# Nanobody swaps against an Lrp/AsnC family regulator

Target sequence: MNLKSGSEDEVCEALTEYPEVKEVAVIYGEYDALIKVKTENMKSLDTFIIEKLRSIPNIFLTATMLIAKQYK

Starting nanobody: QVQLVESGGGLVQAGGSLRLSCAASGFTSPPSLMAWYRQAPGKEREWVAAITRSGRYTKYADSVKGRFTISRDNAKNTVYLQMNSLKPEDTAVYYCYVPRGGDYWGQGTQVTVSA

A model of the two together, with the target as the first chain:
Amino acid sequence: MNLKSGSEDEVCEALTEYPEVKEVAVIYGEYDALIKVKTENMKSLDTFIIEKLRSIPNIFLTATMLIAKQYK
Amino acid sequence: QVQLVESGGGLVQAGGSLRLSCAASGFTSPPSLMAWYRQAPGKEREWVAAITRSGRYTKYADSVKGRFTISRDNAKNTVYLQMNSLKPEDTAVYYCYVPRGGDYWGQGTQVTVSA
Repeated sequence: MNLKSGSEDEVCEALTEYPEVKEVAVIYGEYDALIKVKTENMKSLDTFIIEKLRSIPNIFLTATMLIAKQYK
Repeated sequence: QVQLVESGGGLVQAGGSLRLSCAASGFTSPPSLMAWYRQAPGKEREWVAAITRSGRYTKYADSVKGRFTISRDNAKNTVYLQMNSLKPEDTAVYYCYVPRGGDYWGQGTQVTVSA
């Protein structure tokens, strides 16, 4: 996710409060923050993105990646 | 126990205004996000507006931008929705929402806008 400058703490704090969000981190690189989201299925993930994530102020750009297999 | 109680709904003519309130109780500190959603008969619930803890950062659905204003008073743990220039398509049950740890929803308050 890319965040508007100066809003990182409030946006990330809001993200930690959602049950679907398991991890929130401010990171270095092309993106400003990383979140790990867990839902029961793809429909629940779409609902979270459209209904909840998109409602959060000051998130400028997002990229979604699905974990196909987790080794650790 | 966490409780969200909406108030301020009612019947109003198109072009009129209403101010909704949602009093939140049972939280030990102000929630980082508070939001309003609405559900019209026969439709899915849709997001309307959101506000962060400081009140500094807000976001609105395109359908209400410029007409609705969200605000909060952390001393009262209350979020407000000022609805101006109301249209019949704004008719819905309006719900207060707090995601903190449990997806808390209020009971809803009916807003009816007559032509």

The target was an Lrp/AsnC family transcriptional regulator, possibly one domain of it, from a Candidatus Bathyarchaeota archaeon. Its site combined an acidic helix (Glu10, Glu13, Ala14, Glu17), the following loop (Tyr18 to Glu20), and another helix and loop (Glu51 to Asn58). All structures and effects were computed, and none was confirmed by experiment.

Numbering is sequential along each chain rather than by an antibody scheme, and residues are the binder's unless marked as the target's. Each mutant was compared with its parent, the best design up to that point.

## 1. Positions 31, 33 and 103

The mutant had tyrosine in place of Pro31, serine in place of Leu33 and tyrosine in place of Asp103. Pro31 had grazed target Glu17, Leu33 had rested on target Ala14 and Tyr18, and Asp103 had formed a salt bridge with target Lys52. Computed binding fell steeply. No reliable pose emerged, but losing both nonpolar packing and a charge pair was a plausible cause.

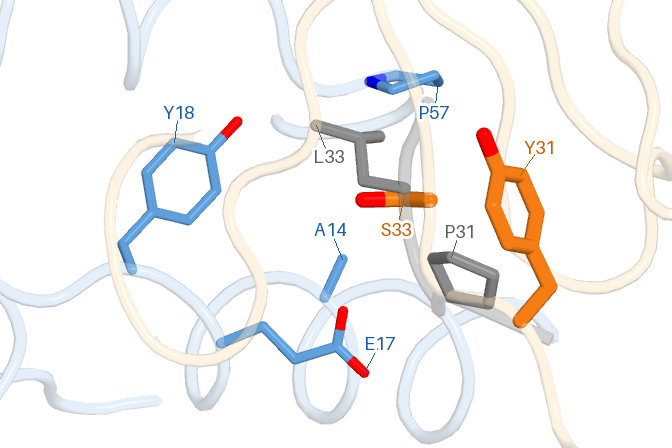
Ser33 and Tyr31 overlaid on the parent's pose near target Ala14, Glu17 and Tyr18, with old side chains gray, new ones orange and target residues blue. In every panel, a dashed line is a polar contact in that particular model; the discussion ignores those that don't recur across predictions.

## 2. Positions 32 and 99

Tyrosine went in place of Ser32, which had hydrogen-bonded to target Glu17, and tryptophan in place of Pro99, which had touched target Tyr18. The pair was predicted to weaken binding greatly. Its placement was uncertain, and the large rings may have crowded the interface.

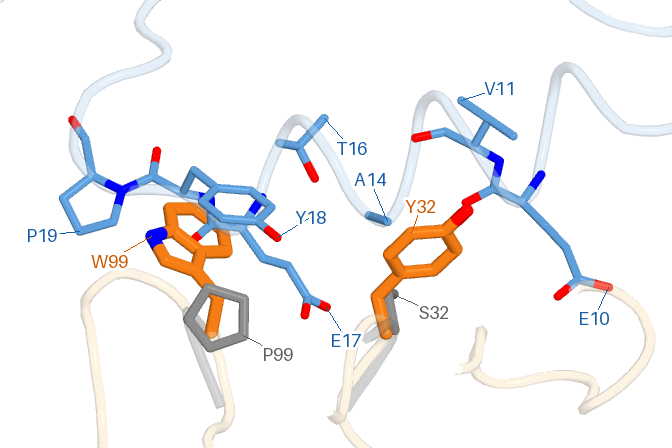
Tyr32 and Trp99 on the parent's pose, near target Glu17 and Tyr18.

## 3. Positions 52 and 57

CDR2 received lysine in place of Thr52 and histidine in place of Tyr57. Both originals had contacted target Glu10 and Pro57. Computed binding dropped sharply. Without a dependable pose, neither swap could be singled out.

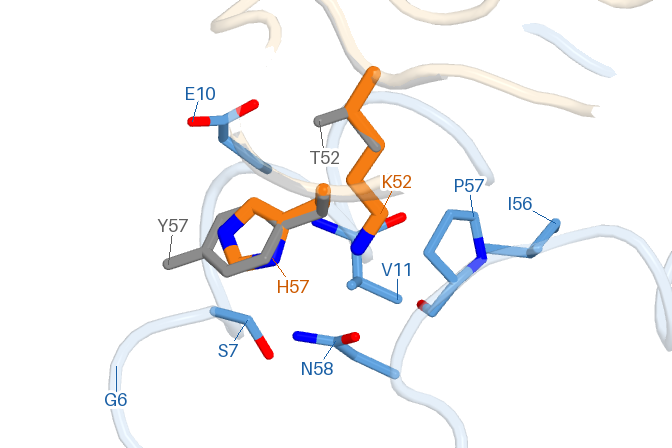
Lys52 and His57 on the parent's pose, near target Glu10 and Pro57.

## 4. Position 57

Glutamine stood in place of Tyr57, which had hydrogen-bonded to the target's Gly6 backbone and lain against its Ser7, Glu10, Pro57 and Asn58. Computed binding went down. The new contacts were unresolved, but glutamine probably could not replace the ring's broad surface.

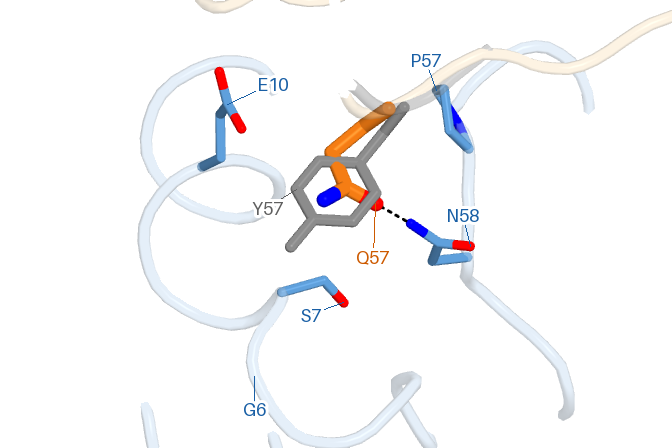
Glutamine in place of Tyr57, near target Gly6, Glu10 and Pro57.

## 5. Positions 32, 33 and 100

This mutant carried tyrosines in place of Ser32 and Leu33, both neighbours of target Ala14, and lysine in place of Arg100, a salt-bridge partner of target Glu17. Predicted binding weakened, and the pose was doubtful. Since lysine kept the charge, the added bulk in CDR1 was one suspect.

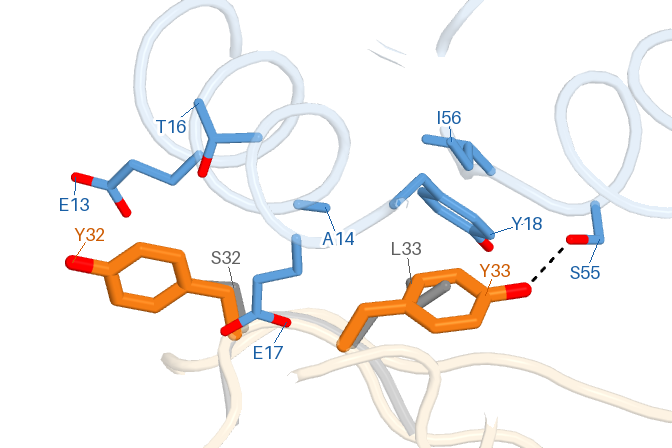
Swapped-in Tyr32 and Tyr33, near target Ala14, Glu17 and Tyr18.

## 6. Positions 54 and 103

Alanine in place of Ser54 accompanied threonine in place of Asp103. The serine had hydrogen-bonded to target Glu10, and the aspartate had paired with target Lys52. The swaps were predicted to weaken binding. No trustworthy pose resulted, though removing either polar interaction could have mattered.

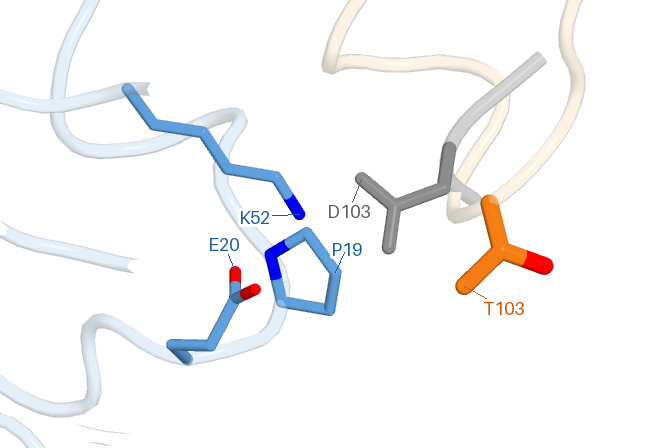
Threonine in place of Asp103, near target Pro19, Glu20 and Lys52.

## 7. Positions 33, 54 and 57

The swaps were valine in place of Leu33, aspartate in place of Ser54 and glutamine in place of Tyr57. Leu33 had touched target Ala14 and Tyr18, the others target Glu10. Computed binding plunged, leaving no clear pose. The loss exceeded that of Gln57 alone, perhaps because aspartate repelled target Glu10 or valine lacked reach.

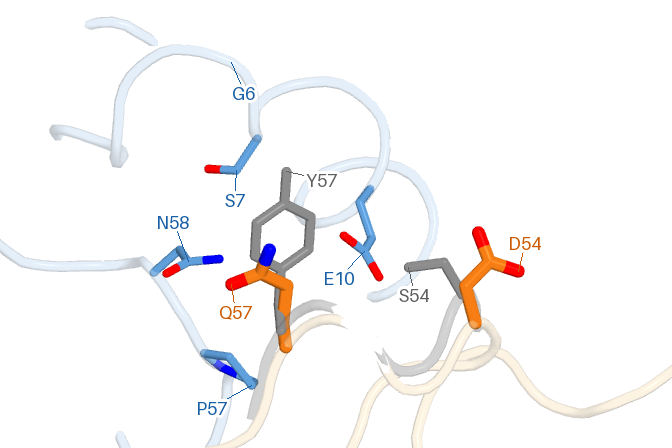
Swapped-in Asp54 and Gln57, near target Ser7, Glu10 and Pro57.

## 8. Positions 50 and 101

Glycine went in place of Ala50, which had skimmed target Ser55 and Pro57, and alanine in place of Gly101, which had bonded backbone to backbone with target Glu17. Computed binding declined. The geometry was unsettled, but that bond may have required a conformation easiest for glycine.

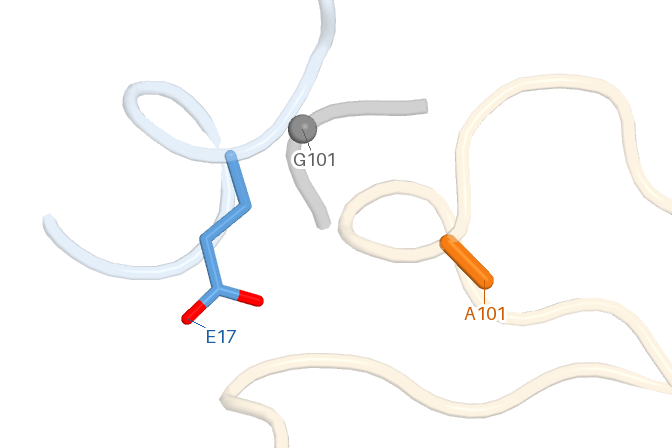
Ala101 on the parent's pose, beside target Glu17.

## 9. Positions 33, 50 and 100

The mutant combined phenylalanine in place of Leu33, glutamine in place of Ala50 and asparagine in place of Arg100. These had respectively met target Tyr18, brushed target Ser55 and paired with target Glu17. Predicted binding was much weaker. Crowding at 33 or 50 was possible, with no firm pose to confirm it.

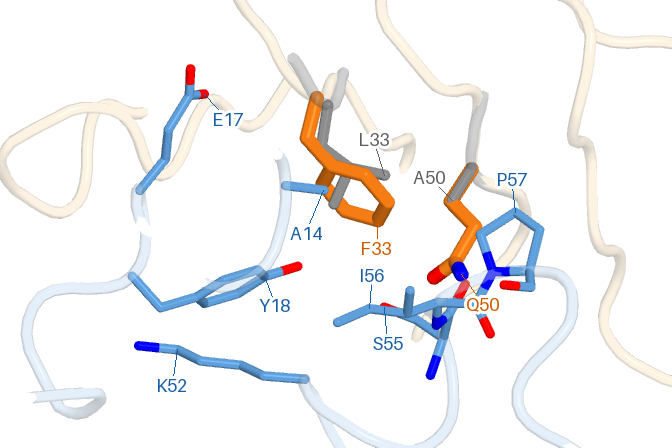
Phe33 and Gln50 on the parent's pose, near target Tyr18 and Ser55.

## 10. Position 57

Valine was put in place of Tyr57, whose contacts had included target Gly6, Glu10 and Pro57. The swap lowered computed binding. Although the pose was unreliable, the similar result with glutamine suggested that tyrosine's size and shape mattered.

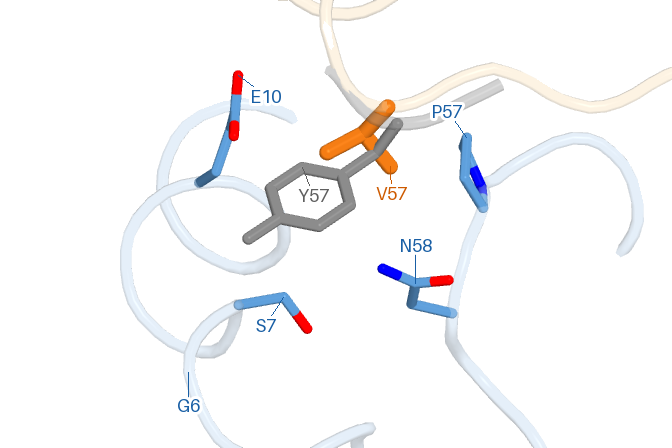
Valine in place of Tyr57, near target Gly6, Glu10 and Pro57.

## 11. Positions 52, 58 and 101

Tryptophan in place of Thr52 came with valine in place of Thr58 and glutamate in place of Gly101. Thr52 had hydrogen-bonded to target Glu10 and Gly101 to target Glu17, while Thr58 had scarcely reached target Pro57. Computed binding went far down. The arrangement was uncertain, but another acid beside target Glu17 was a likely liability.

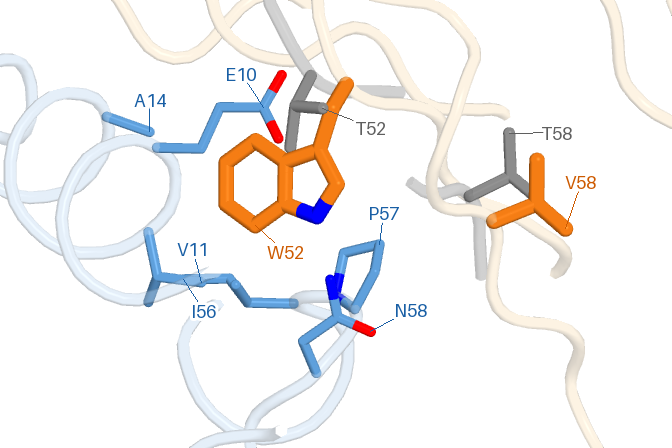
Swapped-in Trp52 and Val58, near target Glu10, Val11 and Pro57.

## 12. Position 100

CDR3 received histidine in place of Arg100, which had lain against target Glu17 in a salt bridge. The swap was predicted to strengthen binding greatly, and this mutant became the parent.

His100 made a backbone-to-backbone hydrogen bond with target Glu17, which also gained packing from Pro99 and another bond from Gly101. Tyr97 met target Tyr18, while Ser32 lost its bonds to target Glu17. The shorter side chain apparently let CDR3 seat more closely, outweighing the lost charge pair.

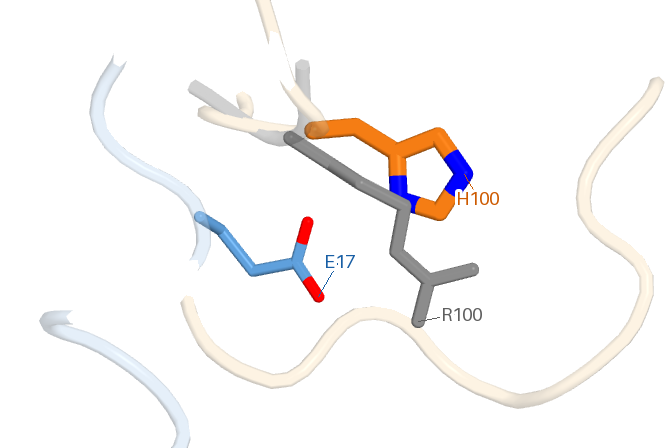
Histidine in place of Arg100, beside target Glu17.

## 13. Positions 32 and 50

Lysine went in place of Ser32, by now resting only on target Ala14, and threonine in place of Ala50, at the fringe of target Ser55 and Pro57. Computed binding went up, and both swaps were kept.

Lys32 lay along target Glu13, Ala14 and Glu17, forming a salt bridge with the last. Thr50 hydrogen-bonded to the target's Ser55 backbone and touched its Pro57. Either the complementary charge or the added hydroxyl could have helped.

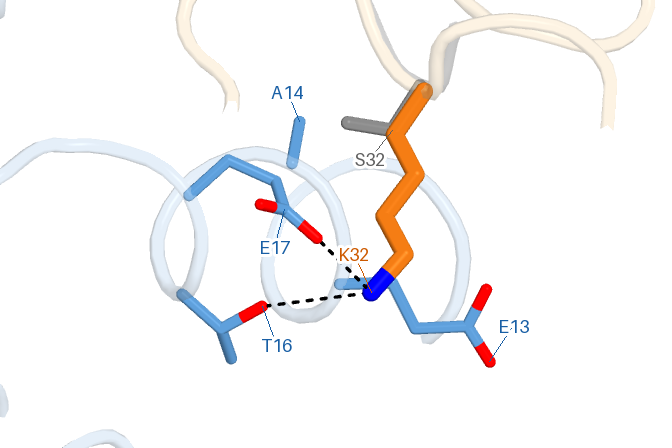
Lysine in place of Ser32, near target Glu13, Ala14 and Glu17.

## 14. Positions 53 and 54

The mutant had valine in place of Arg53, which had paired with target Glu13, and threonine in place of Ser54, which had bonded to target Glu10. Computed binding held about level, so the parent stayed. Both new residues leaned on target Glu10, and Thr54 kept a hydrogen bond. The salt bridge seemed dispensable, or was offset by packing.

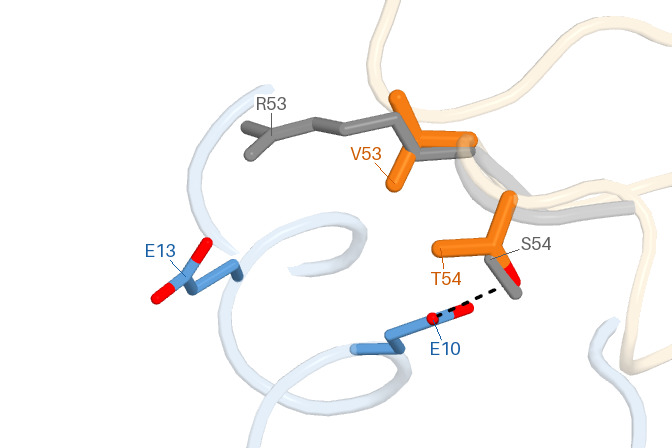
Swapped-in Val53 and Thr54, near target Glu10 and Glu13.

## 15. Positions 52, 58 and 102

The swaps were tyrosine in place of Thr52, leucine in place of Thr58 and arginine in place of Gly102. Thr52 had bonded to target Glu10 and touched target Pro57, whereas the others had made only glancing contact. Predicted binding strengthened, and all three passed into the parent.

Tyr52 spread across the target's Glu10, Val11, Ala14 and Pro57 and hydrogen-bonded to that proline's backbone. Tyr57 exchanged target Gly6, Glu10 and Pro57 for target Lys4. Leu58 and Arg102 remained peripheral, so the ring's packing was a plausible explanation, although no mutant isolated it.

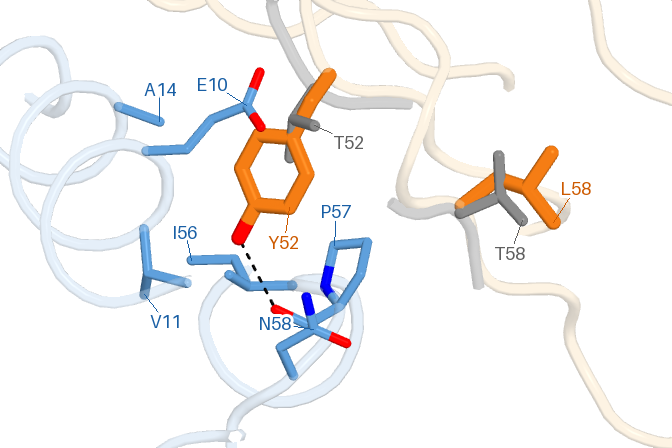
Swapped-in Tyr52 and Leu58, near target Val11, Ala14 and Pro57.

## 16. Positions 52 and 54

Phenylalanine stood in place of Tyr52 and valine in place of Ser54, residues that had hydrogen-bonded to target Pro57 and Glu10, respectively. Computed binding was essentially unchanged, and neither swap was kept. Phe52 retained the ring's packing and added target Ile56, while Val54 rested on target Glu10. Nonpolar contact apparently made up for the missing hydrogen bonds.

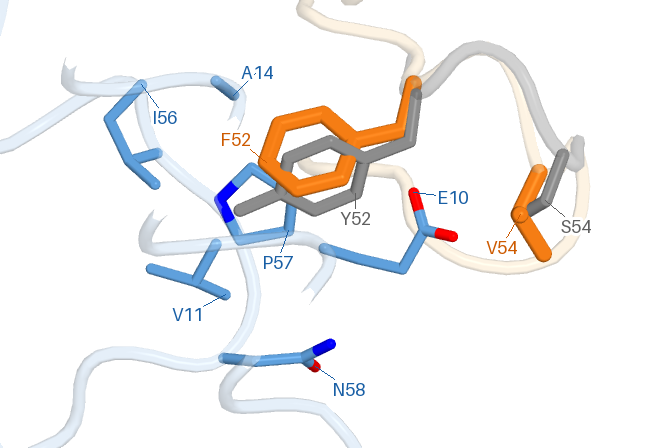
Swapped-in Phe52 and Val54, near target Glu10, Ile56 and Pro57.

## 17. Position 33

Asparagine went in place of Leu33, which had covered target Ala14 and Tyr18. Computed binding fell. Asn33 hydrogen-bonded to target Tyr18 but gave up the packing, and framework Arg45 lost a salt bridge with target Glu51. This patch seemed better served by a hydrophobic side chain.

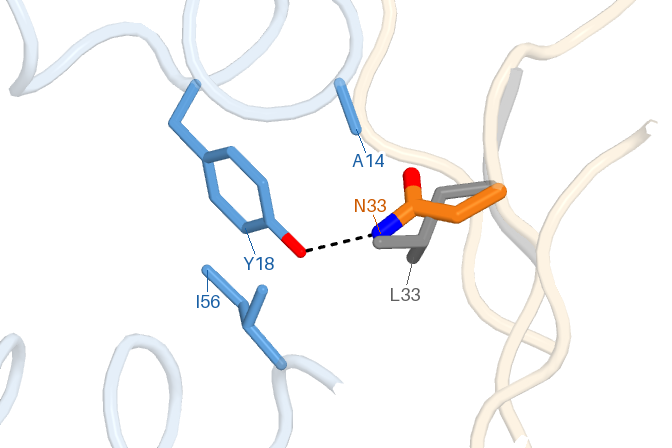
Asparagine in place of Leu33, near target Ala14 and Tyr18.

## 18. Positions 52 and 103

Methionine in place of Tyr52 accompanied isoleucine in place of Asp103. The ring had spanned target Glu10, Val11, Ala14 and Pro57, and the acid had paired with target Lys52. The swaps were predicted to weaken binding severely. Met52 reached only target Val11 and Pro57, and Ile103 only target Tyr18. Reduced packing and the lost salt bridge may both have contributed.

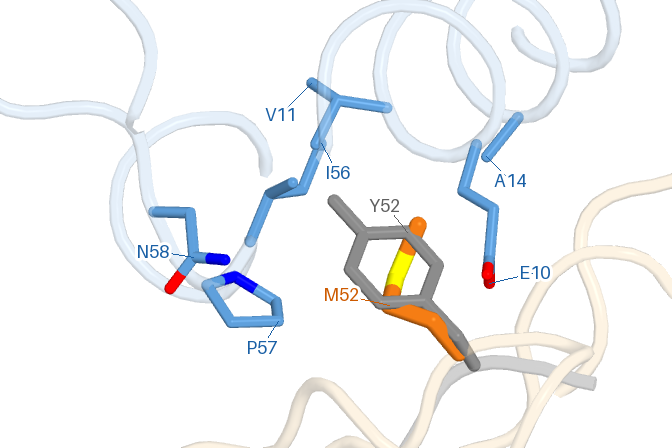
Methionine in place of Tyr52, near target Val11, Ala14 and Pro57.

## 19. Positions 33, 57 and 103

This mutant carried valine in place of Leu33, isoleucine in place of Tyr57 and asparagine in place of Asp103. Leu33 had touched target Ala14 and Tyr18, Tyr57 had met target Lys4, Ser7 and Asn58, and Asp103 had paired with target Lys52. Computed binding dropped heavily.

Val33 no longer reached target Tyr18, Ile57 shifted to target Glu10 and Pro57, and Asn103 traded the salt bridge for hydrogen bonds to target Glu20 and Lys52. Any of these could have been costly.

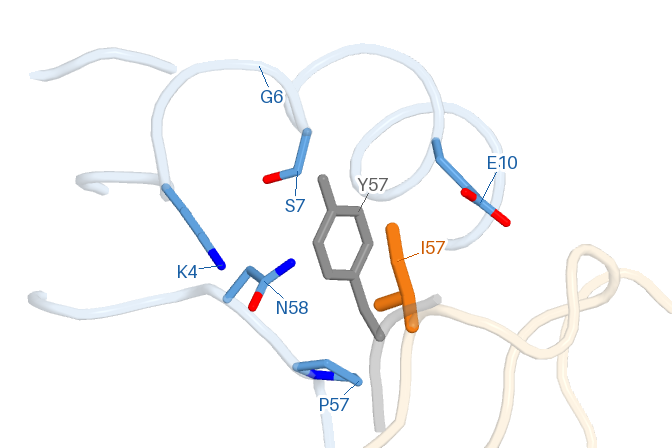
Isoleucine in place of Tyr57, near target Lys4, Glu10 and Pro57.

## The resulting design

The best design was mutant 15: QVQLVESGGGLVQAGGSLRLSCAASGFTSPPKLMAWYRQAPGKEREWVATIYRSGRYLKYADSVKGRFTISRDNAKNTVYLQMNSLKPEDTAVYYCYVPHGRDYWGQGTQVTVSA

It carried Lys32, Thr50, Tyr52, Leu58, His100 and Arg102. Its interface was confidently modelled, and its predicted binding was far stronger than at the start.

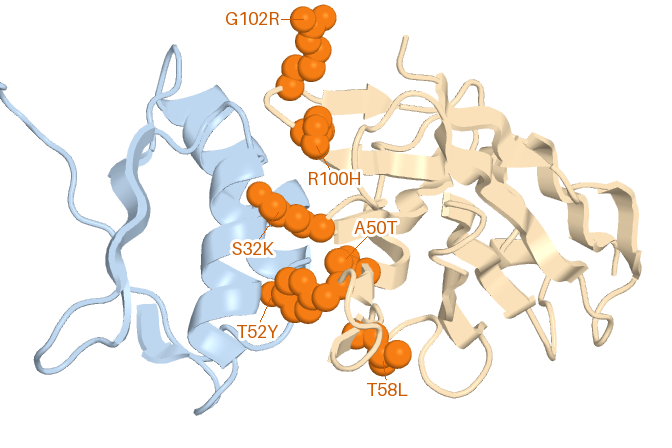
The final complex, with the target pale blue, the binder pale orange and side chains differing from the start as orange spheres.

## What the predictions favored

The clearest preference was for histidine over arginine at 100, with the backbones of His100 and Gly101 bonded to target Glu17, and Tyr97 and Pro99 against target Tyr18. The predictions also favored hydrophobic leucine at 33 and a tyrosine ring at 57. Framework Tyr37, Arg45 and Trp47, together with Lys59, held the target's Glu51 to Pro57 stretch.

Combined swaps gave less direct support for an aromatic ring at 52 over target Val11, Ala14 and Pro57, lysine at 32 beside the acidic helix, a small hydroxyl-bearing residue at 50, and aspartate at 103 facing target Lys52. Valine at 53 and threonine or valine at 54 appeared tolerable.

The predictions argued against asparagine at 33 and smaller nonaromatic residues at 57. With less certainty, they also disfavored aromatic bulk in CDR1, shorter side chains at 33, new acids facing target Glu10 or Glu17, and replacing Gly101 or Asp103.